A methionine on a loop of the target, a DUF6908 domain-containing protein from the PVC group, offers its hydrophobic side chain to the nanobody examined here. All structures and effects below come from a computational model and, however plausible, remain untested predictions.

Target sequence: MKALNKNTQAILDRLIAIAKAGGGHTKIDNAPGHFMAACVEIIGKVDGHNDLVSVAHYGEQNGDAMRDPDIVFEVSEIHAWPISYRNDYMGINNEAVEYDENGMFHGCRRKMQADITDCANMLLRNIAAQQGI

Starting nanobody, numbered sequentially rather than by an antibody scheme: QVQLQESGGGLVQAGGSLRLSCAASGNISSIFVTGWYRQAPGKEREFVAGILDDVTNYADSVKGRFTISRDNAKNTVYLQMNSLKPEDTAVYYCAAILKNELSMYWGQGTQVTVSS

Modelled complex:
């Protein structure tokens, strides 16, 4: 699996720390009207130890919240990598990494996972710049 | 930057078939997601089909009738539309998301008209 680069992992670690201080979730909206808020939520665990963390932007269509996008990360002590990408405007909700019924690694769509990592590196850099993180 | 050009629209009778094409040019190696949208007169633009890598997704209204596919040699994404209905009448737009910008890029649209 392709991990986040070092600088964007540092961004994710700061976002996670903010979410933990907020009881496992936060909405970071330091430039309302100019940039989308960043929503960060710790949503579970896999491999017994690693947190699953959602980082998302939400738009709106007909009163419905629209993920644009929502990327879920598996976070270990050393590395973080995205496992899924969701975009409600594009009808995409794809899991690149699969886990068995016990939450243990089962498989990876390697090309998709690597492409999501490239997207995630850009997303996190944009959030940091836009929100002053 | 990416430019998207749709083609293949036209007039077809209900129950007929049509194949739309979306040719991409420019920085095509950065394309992450490609999809199709449609907009009927007086309605909002709605999702039809999308493709990320080799995984496809469809709106419920078109499942089983429409198929999205990709030809990497031609940098073209297709929408095969079968069993067409008058409610499929719309302008169909191709859209793409790039890895490095996360913004959606749109084509100009192609008209599909399904007569009863």
């Amino acid at each position: 699996m392709k991990a986040l680069n070092k600088n964007t992992q540092a961004i994710l670690d700061r976002l996670i720390a903010i979410a933990k201080a907020g009881g496992g979730h936060t909405k970071i909206d330091n430039a309302p009207g100019h940039f989308m808020a960043a929503c960060v939520e710790i949503i579970g665990k896999v491999d017994g130890h690693n947190d699953l963390v959602s980082v998302a932007h939400y738009g709106e269509q007909n009163g419905d919240a629209m993920r644009d996008p929502d990327i879920v990360f598996e976070v270990s002590e050393i590395h973080a990598w995205p496992i899924s990408y969701r975009n409600d405007y594009m009808g995409i909700n794809n899991e690149a990494v699969e886990y068995d019924e016990n939450g243990m690694f089962h498989g990876c769509r390697r090309k998709m996972q690597a492409d999501i990592t490239d997207c995630a590196n850009m997303l996190l850099r944009n959030i940091a710049a836009q929100q002053g993180i | 930057q990416v430019q998207l050009q749709e083609s293949g629209g036209g007039l077809v009778q209900a129950g007929g078939s049509l194949r739309l094409s979306c040719a991409a040019s420019g920085n095509i190696s950065s394309i992450f997601v490609t999809g199709w949208y449609r907009q009927a007169p007086g309605k909002e633009r709605e999702f039809v089909a999308g493709i990320l890598d080799d995984v496809t997704n469809y709106a419920d209204s078109v499942k089983g009738r429409f198929t999205i596919s990709r030809d990497n040699a031609k940098n073209t994404v297709y929408l095969q539309m079968n069993s067409l209905k008058p409610e499929d009448t719309a302008v169909y737009y191709c859209a793409a998301i790039l890895k490095n910008e996360l913004s959606m890029y749109w084509g100009q649209g192609t008209q599909v008209t399904v007569s009863s």

The starting design, which is the initial lead, surrounds target Met90 with Val33, Tyr37, Phe47, Ile97 and Met104. Its CDR loops also reach a target helix bearing Met112, Asp115 and Asp118.

The first variant has isoleucine in place of Phe32 (CDR1) and valine in place of Ile97 (CDR3). Phe32 rests against target Tyr85, Asp115, Ile116 and Cys119, and Ile97 against Met90. The pair is predicted to be strongly deleterious, and the model finds no reliable binding mode. Both side chains shrink, possibly loosening two hydrophobic contacts at once.

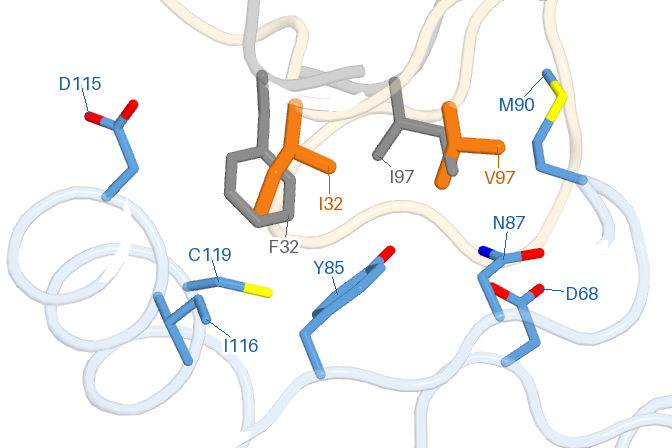
Isoleucine at 32 and valine at 97 near target Tyr85, Met90 and Cys119, with old side chains gray, new ones orange and target residues blue. Each close-up shows one of several predicted models, with close polar atoms joined by dashes; some don't hold up in repeat predictions, and the text doesn't count them.

Serine in place of Asp54 alters a CDR2 residue that has no persistent contact with the target. The replacement is predicted to be deleterious and leaves the complex uncertain. Contacts do not explain this, although losing a negative charge near target Arg109 may matter.

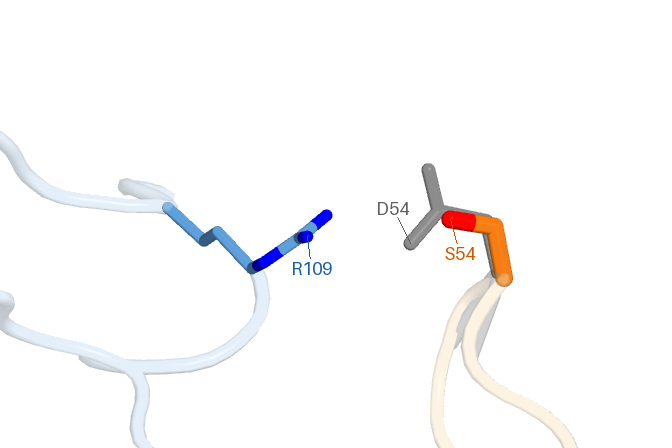
Serine in place of Asp54, with target Arg109.

Another variant combines arginine in place of Phe32, beside target Tyr85 and Cys119, with proline in place of Asp53, which touches Met112 and forms a salt bridge with Lys111. A strongly deleterious effect is predicted, with no dependable placement of the nanobody. Either a charge in a largely hydrophobic niche or a stiffened CDR2 lacking its salt bridge could be responsible.

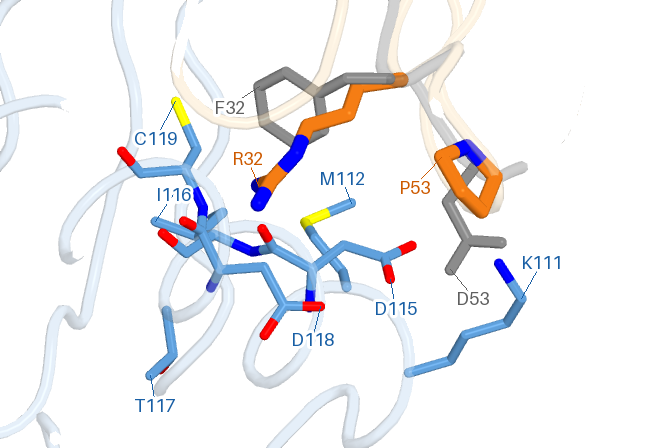
Arginine at 32 and proline at 53, laid onto the earlier design's pose, with target Lys111, Met112, Asp115 and Cys119.

Arginine in place of Ser30, which makes no stable contact, is next paired with isoleucine in place of Phe32, the neighbor of target Tyr85 and Ile116. This is predicted to be deleterious, and the docking is unresolved. Isoleucine may fit the niche poorly, but its effect is not isolated.

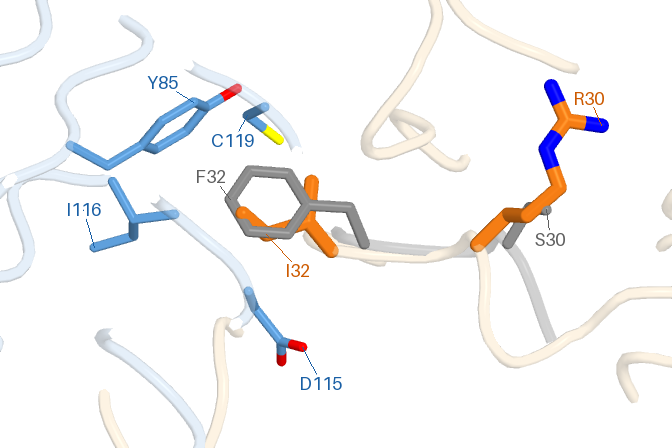
Arginine at 30 and isoleucine at 32, with target Tyr85, Asp115, Ile116 and Cys119.

Aspartate in place of Lys99 changes the CDR3 residue that forms salt bridges with target Asp115 and Asp118. The prediction is a deleterious effect. No convincing complex emerges, probably because the reversed charge turns attraction to two carboxylates into repulsion.

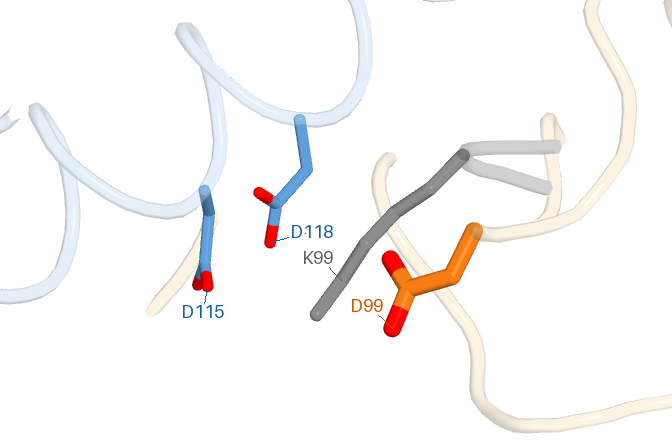
Aspartate in place of Lys99, with target Asp115 and Asp118.

Phenylalanine in place of Gly50 adds a ring where CDR2 only grazes target Met90 and Ile92. It is predicted to be strongly deleterious. The model cannot settle on an orientation, which suggests that the target loop lies too close to admit such bulk.

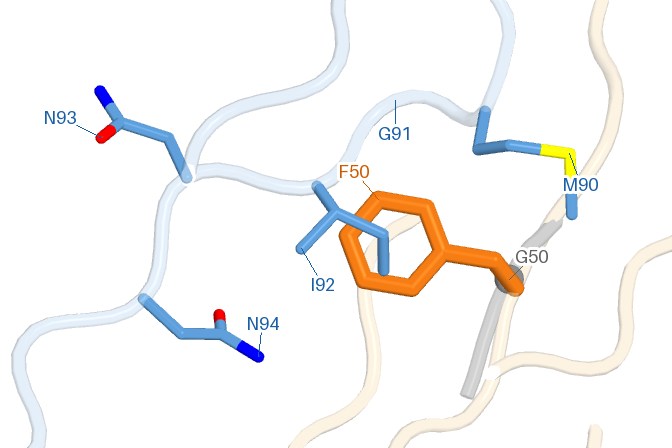
Phenylalanine in place of Gly50, laid onto the earlier design's pose, with target Met90 through Asn94.

Glutamate in place of Asp53 lengthens the side chain that pairs with target Lys111 and touches Met112. The replacement is predicted to be neutral and is not retained. Glu53 touches both residues and hydrogen-bonds to the Met112 backbone, but it loses the salt bridge and approaches the like-charged Asp115. Binder Lys99 also loses its bridge to Asp118, so the gain and losses may cancel.

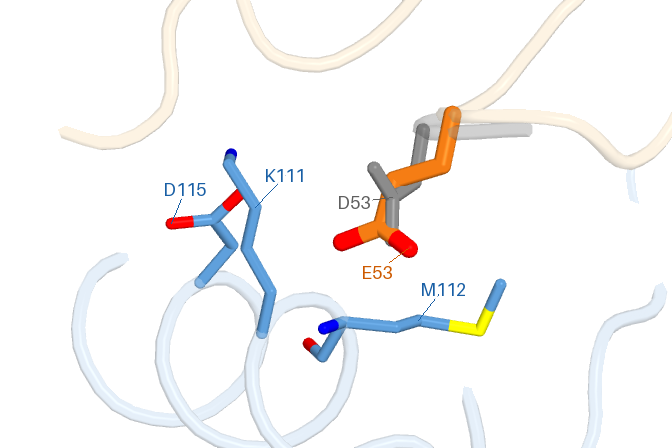
Glutamate in place of Asp53, with target Lys111, Met112 and Asp115.

Two CDR3 replacements follow: arginine in place of Lys99, the partner of target Asp115 and Asp118, and phenylalanine in place of Met104, which lies against Met90. Together they are predicted to be strongly deleterious, yielding no trustworthy pose. Since the positive charge is preserved, added bulk at either position is a plausible cause.

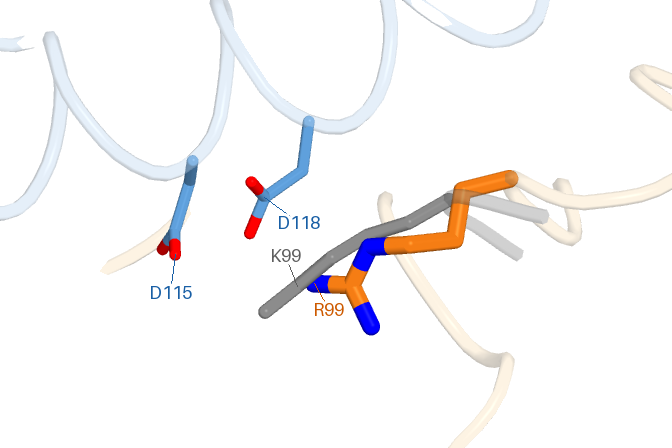
Arginine in place of Lys99, with target Asp115 and Asp118.

The next variant has leucine in place of Phe32, in the niche by target Tyr85 and Cys119, and glutamine in place of Leu102, which contacts Met122 and Leu123. It is predicted to be beneficial and becomes the current lead. Leu32 keeps Tyr85, Asp115 and Cys119 but releases Ile116, while Gln102 trades its hydrophobic contacts for a hydrogen bond to target His57. Binder Ile97 now reaches Asn87 and Asn100 reaches Met122, whereas Tyr37 loses its packing and hydrogen bond with Met90. The interface may be settling into a better fit, though neither replacement can be credited alone.

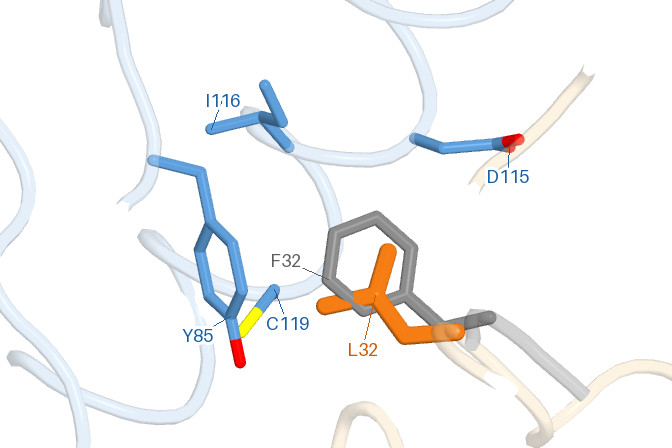
Leucine in place of Phe32, with target Tyr85, Asp115, Ile116 and Cys119.

On this background, valine in place of Leu32 accompanies valine in place of Ala95. Leu32 meets target Tyr85, Asp115 and Cys119, and Ala95, at the base of CDR3, just brushes Met90. The combination is predicted to be strongly deleterious, with no well-defined complex. Val32 may be too short for its niche, or Val95 may crowd Met90.

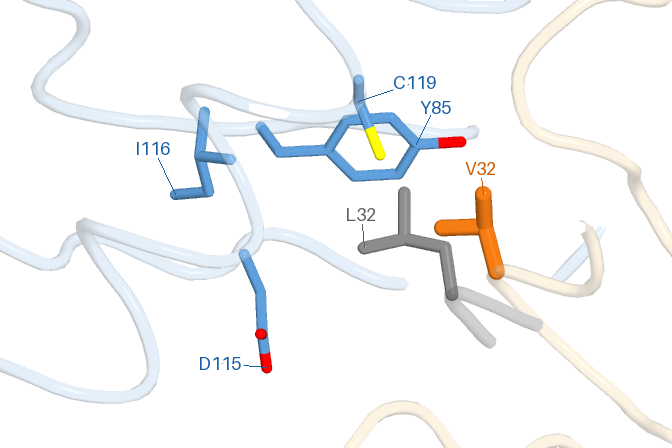
Valine in place of Leu32, with target Tyr85, Asp115, Ile116 and Cys119.

The same two positions, with the same contacts, then receive isoleucine in place of Leu32 and serine in place of Ala95. Again the predicted effect is strongly deleterious and the binding mode is uncertain. Every variant with isoleucine or valine at 32 has fared worse, suggesting that branching next to the backbone fits badly there, although each carries a second replacement.

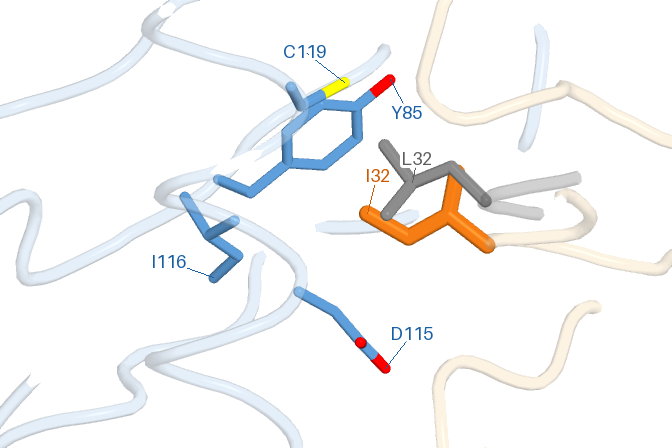
Isoleucine in place of Leu32, with target Tyr85, Asp115, Ile116 and Cys119.

Phenylalanine in place of Leu52 enlarges a CDR2 side chain that, in the current lead, contacts target Tyr85, Ile92 and Met112. This replacement is predicted to be beneficial and is carried forward. Phe52 keeps all three contacts and adds Ile116, although binder Gln102 loses its hydrogen bond to His57. The ring probably fills the hydrophobic space between strand and helix more completely.

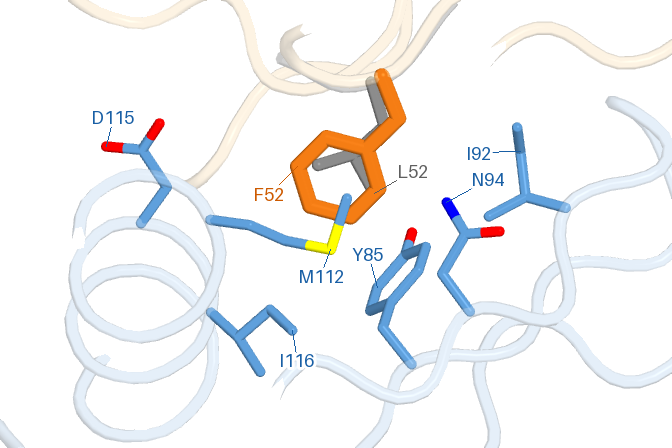
Phenylalanine in place of Leu52, with target Tyr85, Ile92, Met112 and Ile116.

Alanine in place of Thr56 (CDR2) and aspartate in place of Glu101 (CDR3) alter two residues without lasting target contacts. The variant is predicted to be beneficial, and both replacements enter the current lead. Neither new residue engages the target, but binder Gln102 now lies against Pro69 and hydrogen-bonds to Tyr85, while Ile97 leaves Asn87. The benefit may arise indirectly through loop shape and cannot be assigned to either change.

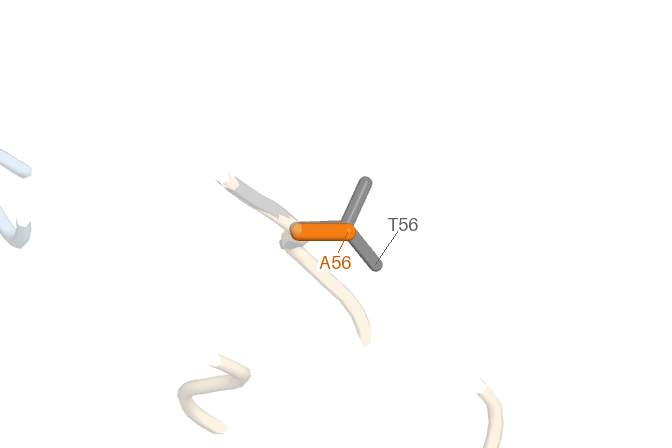
Alanine in place of Thr56, with no target residue close enough to be drawn.

Alanine in place of Gly35 adds a methyl group where CDR1 makes only glancing contact with target Met90. The model predicts a strongly deleterious effect. Ala35 does pack against Met90, but binder Gln102 loses both Pro69 and Tyr85. Even this small addition may keep the methionine from seating fully and so shift the nanobody.

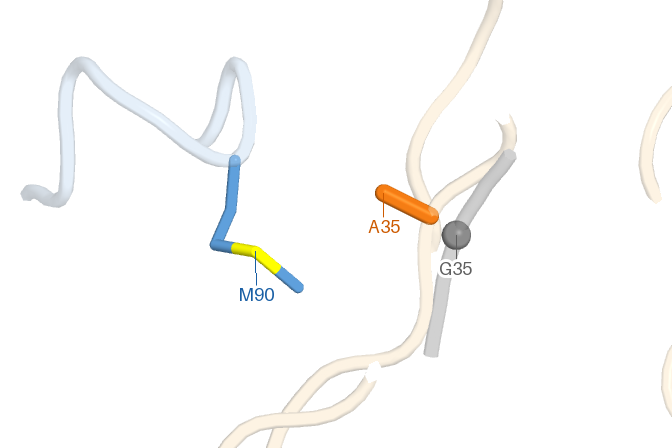
Alanine in place of Gly35, with target Met90.

Glutamine in place of Gly35, at the edge of target Met90, is then combined with threonine in place of Asn100, which touches Met122. This too is predicted to be strongly deleterious, and no credible arrangement is found. Given the alanine result, crowding at 35 is the likelier cause, though threonine may contribute.

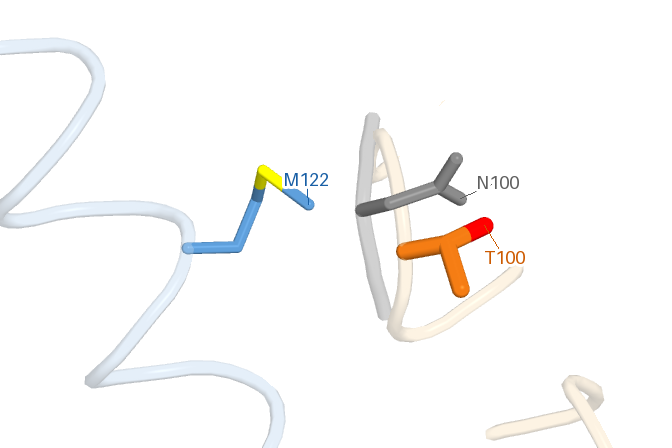
Threonine in place of Asn100, with target Met122.

Serine in place of Asn100 shortens the CDR3 side chain that rests on target Met122. The effect is predicted to be neutral, so the current lead stands. Ser100 gives up Met122, while its backbone hydrogen-bonds to target Asn126, apparently an even exchange.

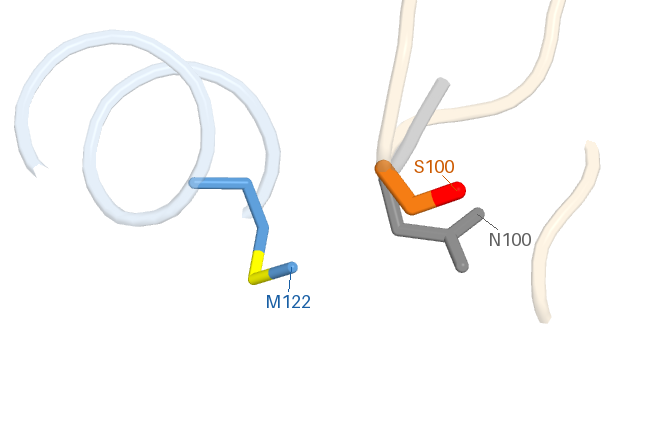
Serine in place of Asn100, with target Met122.

The best design overall carries Leu32, Phe52, Ala56, Asp101 and Gln102. It is predicted to be a large improvement on the start, and its interface is modelled with confidence.

Final sequence: QVQLQESGGGLVQAGGSLRLSCAASGNISSILVTGWYRQAPGKEREFVAGIFDDVANYADSVKGRFTISRDNAKNTVYLQMNSLKPEDTAVYYCAAILKNDQSMYWGQGTQVTVSS

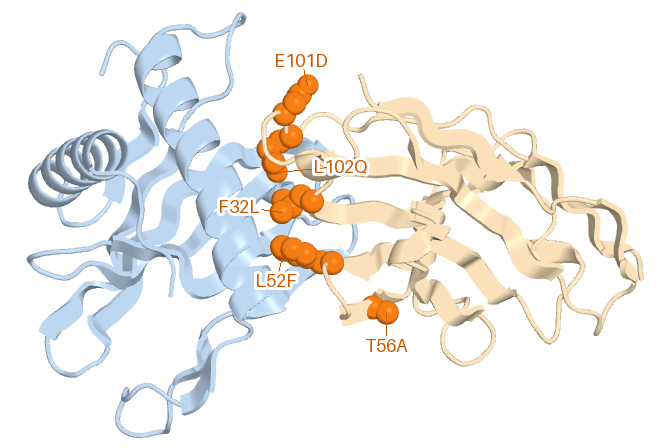
The whole final complex, with the target pale blue, the binder pale orange and side chains that differ from the start as orange spheres.

For this target, the predictions favor a close hydrophobic enclosure of Met90 by binder Val33, Phe47, Ile97 and Met104, with glycine at 35 and 50 leaving room. Binder Tyr37 and Asn57 hold the same loop through hydrogen bonds to the backbone of Tyr89 and Gly91. The neighboring surface around target Tyr85, Ile92, Met112, Ile116 and Cys119 favors an aromatic ring at binder position 52, alongside leucine at 32.

The preferred polar residues are lysine at 99 for target Asp115 and Asp118, aspartate at 54 for Arg109, and glutamine at 102 for Tyr85. Position 53 tolerates either acidic residue, and position 100 accepts asparagine or serine. The predictions argue against added bulk at 35 or 50, a negative charge at 99 and serine at 54. Less conclusively, because they appear only in combinations, they also disfavor isoleucine, valine or arginine at 32 and changes to Ala95.